A nanobody against a Luteolibacter winged helix regulator

An arginine on a short strand, the last of three in a row, marks this site on a winged helix-turn-helix transcriptional regulator from Luteolibacter. All structures and outcomes here are computed, not measured.

Target: MSGTKTRLRAGLKEQGKALAGARKPLALGHPVRWALIREVAFHGPLPVKELAQRLGVDRPALSSHLPQLLECGIVAVFPDPGGDARRRCIGLSESATCHQNGHGLEVDFGELVVRFGEKGE

Starting nanobody: DVQLVESGGGLVQPGGSLRLSCAASGRSFSLLDFGWFRQAPGKEREFVVAITATGLTLDAVSLEGRFTISRDNAKNTVYLQINSLRPEDTAVYYCASSWVLDLDELRDPRGYDYWGQGTLVTVSS

A model of the two together, with the target as the first chain:
């Protein structure tokens, strides 16, 4: 294994793996995306229009952030829990688990755990 | 950002068929919802058909099932098959897309974030 060429190829594969593993933390690195994740963690799946209203952003601005969250599997699309077949909701991926504790709400995405502080708002 | 380019328009005879294509570029084609709209001269843009990311389709009842949407995720392309063409189908046809639309939003052009520039279909008598 030559250090330079093999390392470059292994590094690209491992960087690809490492970069893929970092996609969830990077997806959290925007105020709108952070706030969206917090809302659905606390309230369950919500329609995009309602999320936009809660976050104080317009629908297109919110929509522009959805690819980052959907592609990495932080959120998913769900049917409306209230049974309205015309509505689609955004919620946490089914692989995420939530734990409420004295420090707030913890969401475990597998490769990372996010703690949203106890809501004083 | 998503960019959409329609193609396949042209002059056709009544009763004929035509297949329009919408090539999509940008990220995550398989997560997008798509719609076809049309605008005849002097008229408002009207809904034709739509397809969700999961393959669910919706069409305008007034078009009597003559318009069929399909998608090919491997080619990043959406198609509109138009059968039994009539002179009143003469219009500019537009491909539109957005990430997550409610089913009611699929019919509303205001729900779509991305638009192509259109392709002209002319049906002559």
């Amino acid at each position: 294994m030559s250090g330079t060429k093999t390392r470059l190829r292994a590094g690209l594969k491992e960087q690809g793996k490492a970069l893929a593993g970092a996609r969830k933390p990077l997806a959290l690195g925007h105020p709108v995306r952070w706030a969206l994740i917090r809302e659905v963690a606390f309230h369950g799946p919500l329609p995009v229009k309602e999320l936009a209203q809660r976050l104080g952003v317009d629908r297109p601005a919110l929509s522009s952030h959805l690819p980052q969250l959907l592609e990495c599997g932080i959120v998913a699309v769900f049917p409306d829990p209230g049974g309205d077949a015309r509505r689609r909701c955004i919620g946490l991926s089914e692989s995420a688990t939530c734990h409420q504790n004295g420090h707030g709400l913890e969401v475990d995405f597998g490769e990372l755990v996010v703690r949203f502080g106890e809501k004083g708002e | 950002d998503v960019q959409l380019v329609e193609s396949g328009g042209g002059l056709v005879q009544p009763g004929g068929s035509l297949r329009l294509s919408c090539a999509a570029s940008g990220r995550s084609f398989s997560l997008l919802d798509f719609g076809w709209f049309r605008q005849a001269p002097g008229k408002e843009r009207e809904f034709v058909v739509a397809i969700t990311a999961t393959g669910l389709t919706l069409d305008a009842v007034s078009l009597e099932g003559r318009f069929t949407i399909s998608r090919d995720n491997a080619k990043n392309t959406v198609y509109l098959q138009i059968n039994s063409l009539r002179p009143e189908d003469t219009a500019v046809y537009y491909c539109a897309s957005s990430w997550v639309l409610d089913l009611d939003e699929l019919r509303d052009p205001r729900g779509y974030d991305y638009w192509g520039q259109g392709t002209l279909v002319t049906v002559s008598s």

Numbering is sequential along each chain. The binder's CDR3 runs along target R86, R87 and R88, while its CDR1 meets the helix carrying target E71. Swaps are always in the binder, and the residues they touch are the target's. Each mutant is built on the working design, the best so far, and compared with it.

The first mutant is R27→L with D33→Y, in CDR1. R27 lies against Q68 and forms a salt bridge with E71; D33 forms one with R88. Once both swaps are made, the binder is predicted to grip more loosely. No reliable pose emerges, plausibly because both charge pairs are gone.

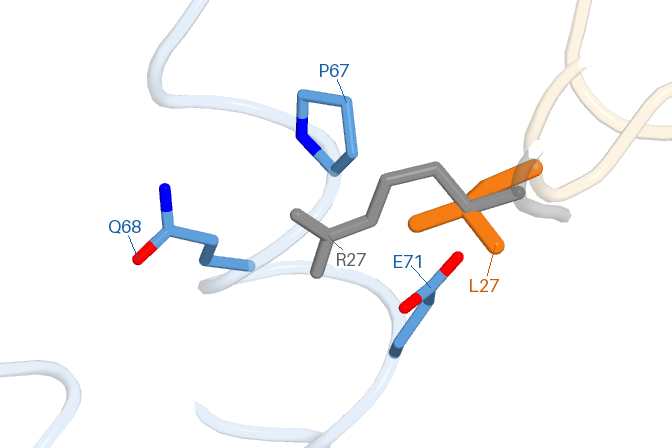
R27→L near target P67, Q68 and E71, with the old side chain gray, the new one orange and the target blue. Throughout, dashed lines are the polar contacts of just the one model drawn; the text goes by what most predictions agree on, which may be fewer bonds.

Next come D102→Q and D104→R in CDR3. D102 rests on R87 and hydrogen-bonds to the R88 backbone, and D104 pairs with R86. The model expects binding to fall, and cannot place the binder confidently. Removing two acids and adding a positive charge probably suits three arginines poorly.

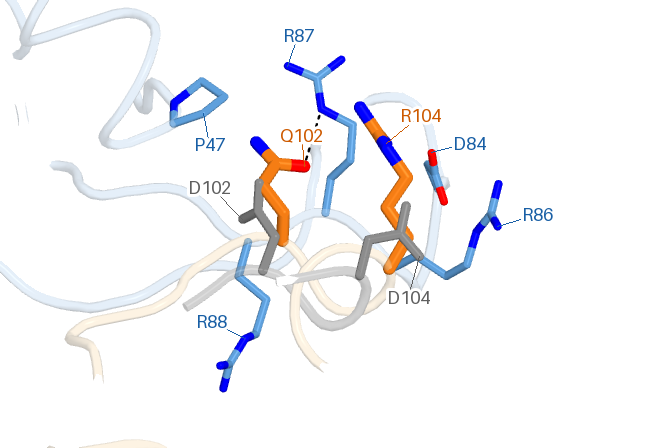
D102→Q and D104→R near target R86, R87 and R88.

T54→D alters a CDR2 residue with no steady contact, and L103→Y a CDR3 residue that rests on R86 and bonds to it backbone to backbone. In this variant, predicted binding is stronger, and both swaps carry forward. Y103 keeps those contacts and also reaches R88, while R27 leaves Q68. A ring lying against arginines is a likely gain, though D54, still without a steady partner, may add favorable charge.

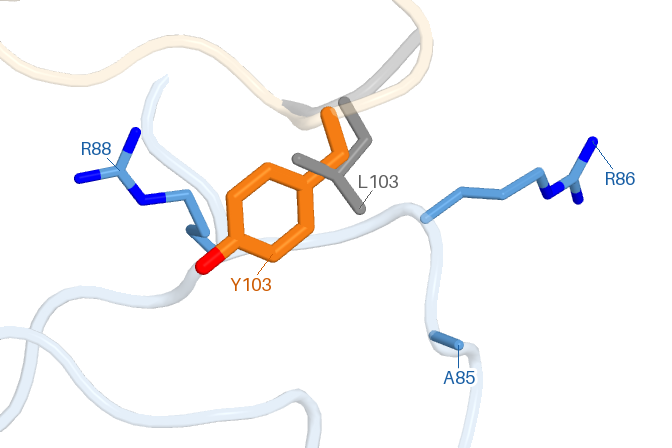
L103→Y near target A85, R86 and R88.

V100→M comes with D104→Q. V100 now nestles among V48, L66, V77, R88 and I90, its backbone bonded to R59, and D104 leans on R86. Bottom line: poorer predicted binding. The pose is uncertain; methionine may overfill the hollow, or the lost acid may matter.

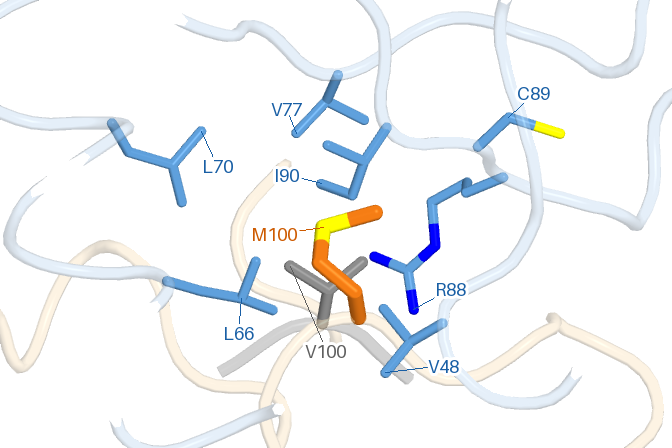
V100→M near target V48, L66, V77 and I90.

S28→N, L101→P and Y103→Q change a hydrogen-bond partner of E71, a backbone partner of R88, and the ring on R86 and R88. With these in place, the modelled grip loosens. No dependable pose results. Proline lacks a backbone NH and could disrupt the pairing with R88, but any of the three may be responsible.

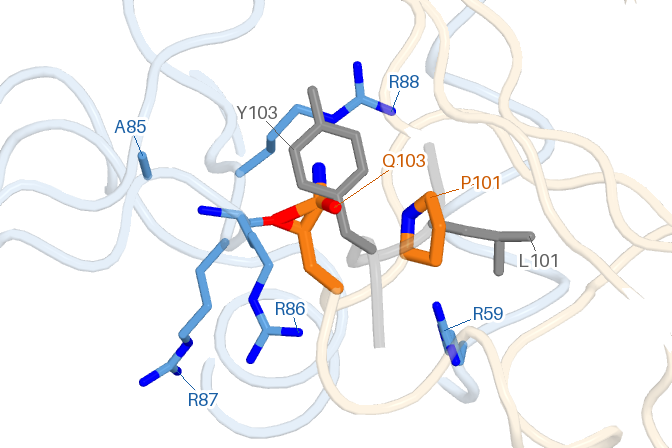
Y103→Q and L101→P near target R59, R86 and R88.

S98→Q replaces a CDR3 serine that only grazes R59 and S63. The model expects binding to hold, and the working design stays. Q98 merely brushes S63, which W99 stops touching, so the longer side chain seems to find nothing useful.

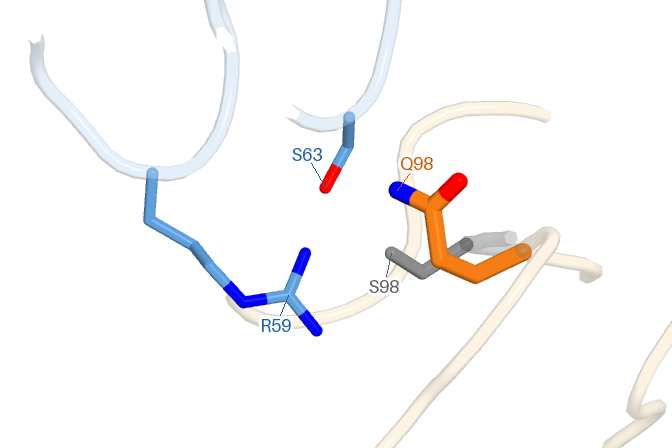
S98→Q near target R59 and S63.

L101→M changes a residue whose one contact is its backbone hydrogen bond to R88. In this variant the computed binding is stronger, and M101 is kept. The same bond remains and none is added, so the contacts do not explain the gain.

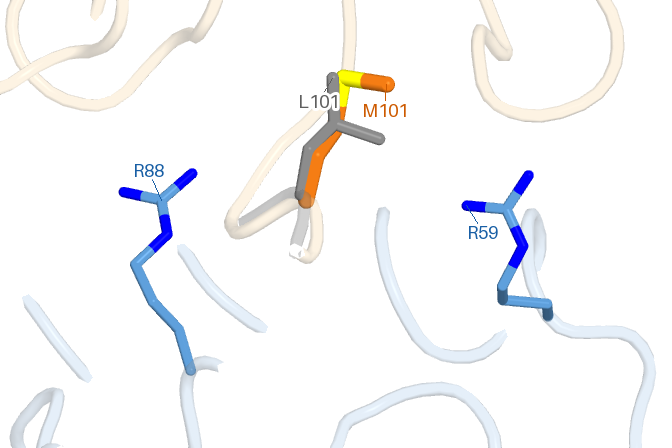
L101→M near target R59 and R88.

S28→N is paired with D113→Y. S28 bonds to E71, while D113, in CDR3, now forms a salt bridge with R59 and touches P60. Bottom line: far poorer predicted binding. The model finds no trustworthy pose, perhaps because polar anchors in two loops are disturbed together.

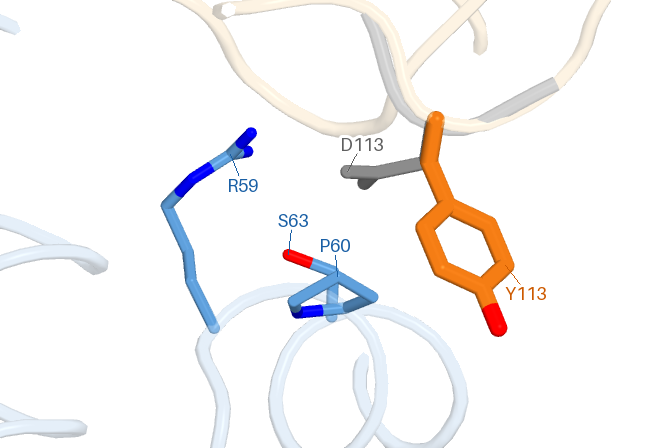
D113→Y, laid onto the earlier design's pose, near target R59, P60 and S63.

Y103→V and D104→T replace the ring on R86 and R88 and the neighboring acid on R86. Once they are in, the binder is expected to grip far more loosely. Its placement is uncertain. Two short, branched side chains probably cover the arginines poorly, and a complementary charge is lost.

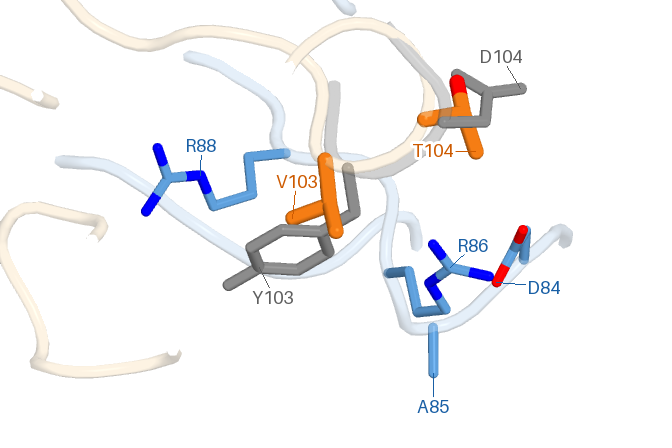
Y103→V and D104→T near target A85, R86 and R88.

S28→Q and D102→S alter the hydrogen-bond partners of E71 and the R88 backbone. For this pair, the model expects binding to fall. Q28 hardly reaches E71, S102 keeps only its contact with R87, and binder E105 loses a salt bridge to K49. These losses apparently outweigh a new backbone bond from D104 to R86 and R27's move away from the like-charged target R23.

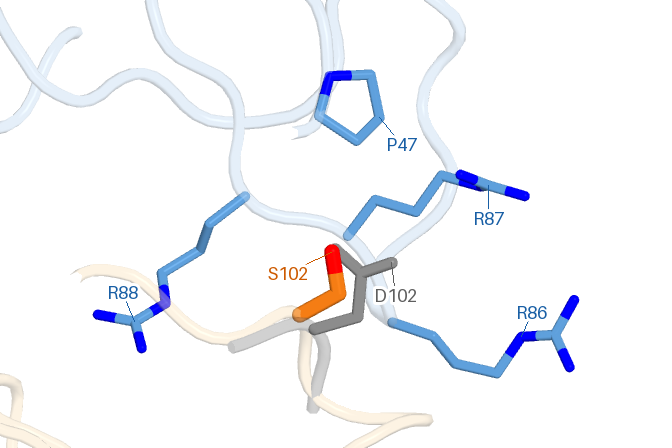
D102→S near target P47, R86, R87 and R88.

S28→R comes with Y114→V, changing the serine on E71 and a CDR3 tyrosine that skims S64. In this variant, predicted binding is much weaker, with no convincing pose. Arginine could in principle pair with E71 but may be too bulky here, or Y114 may support its own loop.

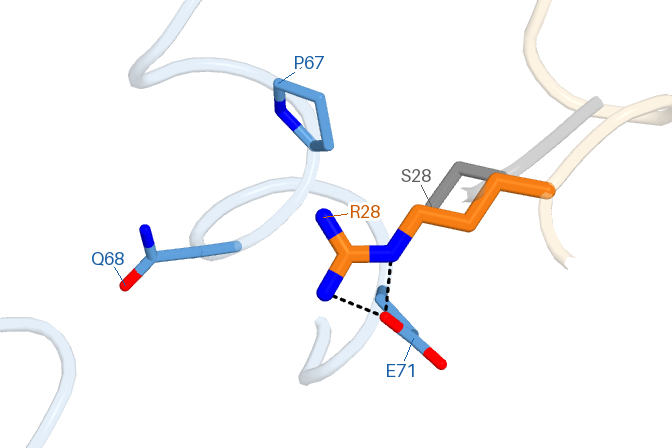
S28→R near target P67, Q68 and E71.

Y103→D and G111→E put acids in place of the ring on R86 and R88 and a CDR3 glycine whose backbone bonds to R59. Bottom line: poorer modelled binding. D103 forms a salt bridge with R86, and E111 with K49 and R59. However, position 103 loses its backbone bond and R88 contact, D104 leaves R86, and E105 leaves K49. New charge pairs seem not to repay the disrupted fit.

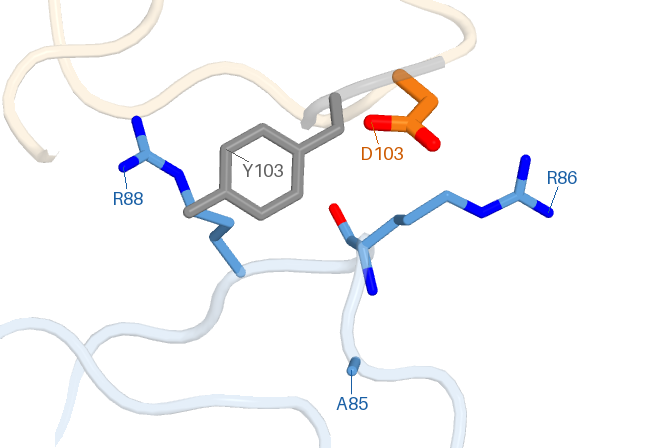
Y103→D near target A85, R86 and R88.

L31→F changes a CDR1 leucine resting on L70, and T52→S a CDR2 threonine just brushing R88. With both made, the predicted grip tightens, and both carry forward. F31 covers L70 and E71, while S52 remains marginal. R27 moves away from R23, and G111 loses its bond to R59. Broader packing on the helix may explain the gain, though neither swap is tested alone.

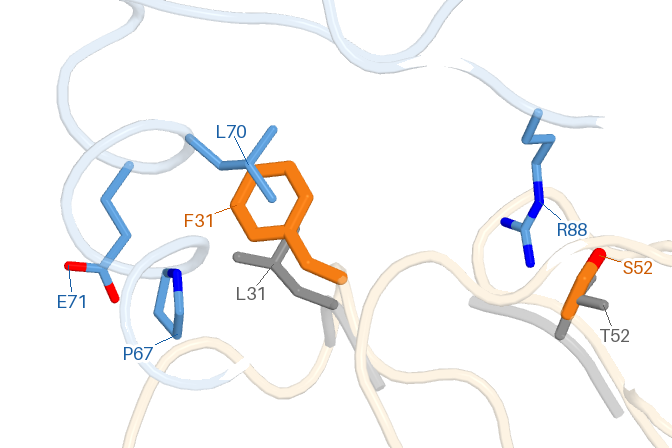
L31→F and T52→S near target L70, E71 and R88.

W99→Y shrinks a CDR3 ring lying across S63, L66 and P67. The model expects binding to hold, so the swap is not adopted. Y99 touches only P67 and V100 leaves L66, but G111 regains its bond to R59. Covering P67 may be enough for this ring.

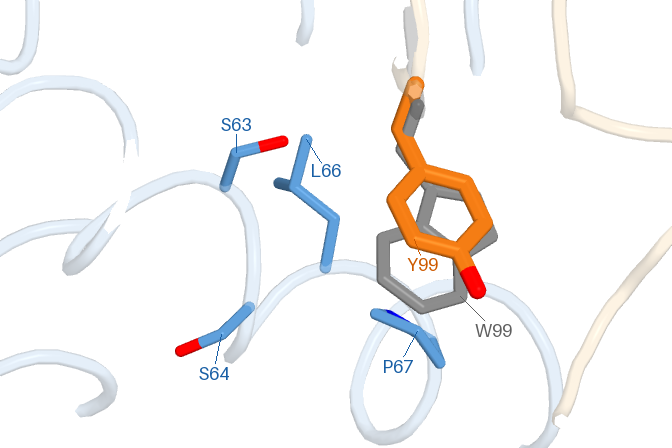
W99→Y near target S63, L66 and P67.

S28→G, W99→Y and M101→G replace the serine on E71, the tryptophan across the helix and the methionine backbone-bonded to R88. In this variant, computed binding is stronger, and all three are kept. G28 and G101 bond to E71 and R88 through their backbones, and Y99 sits on P67. V100 leaves V48 and L66, and D102 loses its bond to R88, so the contacts offer no clear explanation. Since W99→Y alone is neutral, the glycines may help the loops settle.

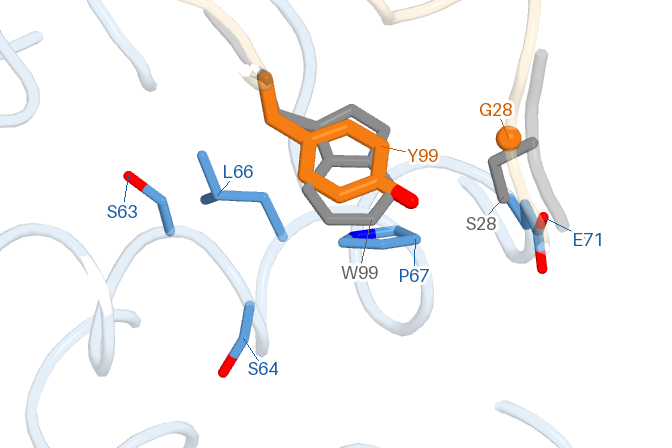
W99→Y and S28→G near target L66, P67 and E71.

E105→W and D113→Y replace CDR3 acids paired with K49 and R59, the latter also touching P60. Bottom line: poorer predicted binding. W105 lies on R59, and Y113 on R59, P60 and S63, but added packing apparently cannot replace two salt bridges.

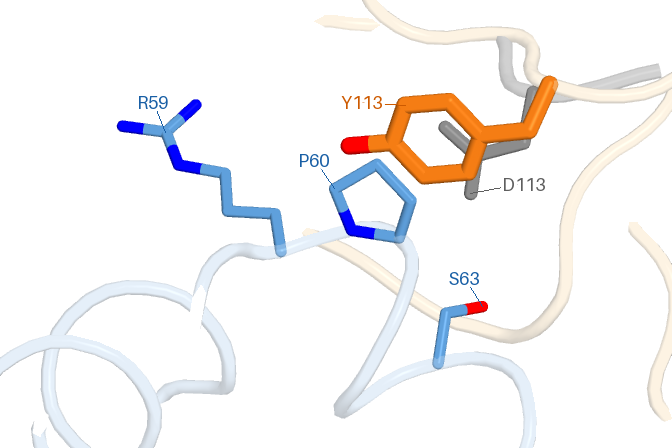
D113→Y near target R59, P60 and S63.

The best design carries S28→G, L31→F, T52→S, T54→D, W99→Y, L101→G and L103→Y. It is predicted to bind far better than the start, with a confident interface in which D54 now joins D33 in pairing with R88.

Final nanobody: DVQLVESGGGLVQPGGSLRLSCAASGRGFSFLDFGWFRQAPGKEREFVVAISADGLTLDAVSLEGRFTISRDNAKNTVYLQINSLRPEDTAVYYCASSYVGDYDELRDPRGYDYWGQGTLVTVSS

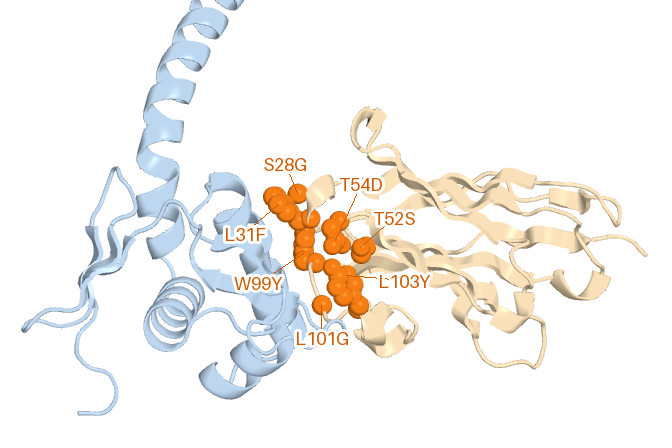
The final complex, with the target pale blue, the binder pale orange and side chains that differ from the start as orange spheres.

The predictions favor acids facing this target's basic residues: binder D33 and D54 at R88, D102 at R87, D104 at R86, E105 at K49 and D113 at R59. They also favor backbone bonds from binder positions 101 and 103 to R88 and R86, with a tyrosine at 103 covering both arginines. Binder V100 suits the hydrophobic patch at V77 and I90. Along the helix, the favored binder has an aromatic at 99 on P67, F31 on L70, and R27 and a small residue at 28 meeting E71.

The predictions disfavor removing those acids, enlarging position 28, placing proline at 101 and giving up the ring at 103, even for a salt bridge. Each of these warnings comes from combined swaps, so the blame on any single position remains an inference.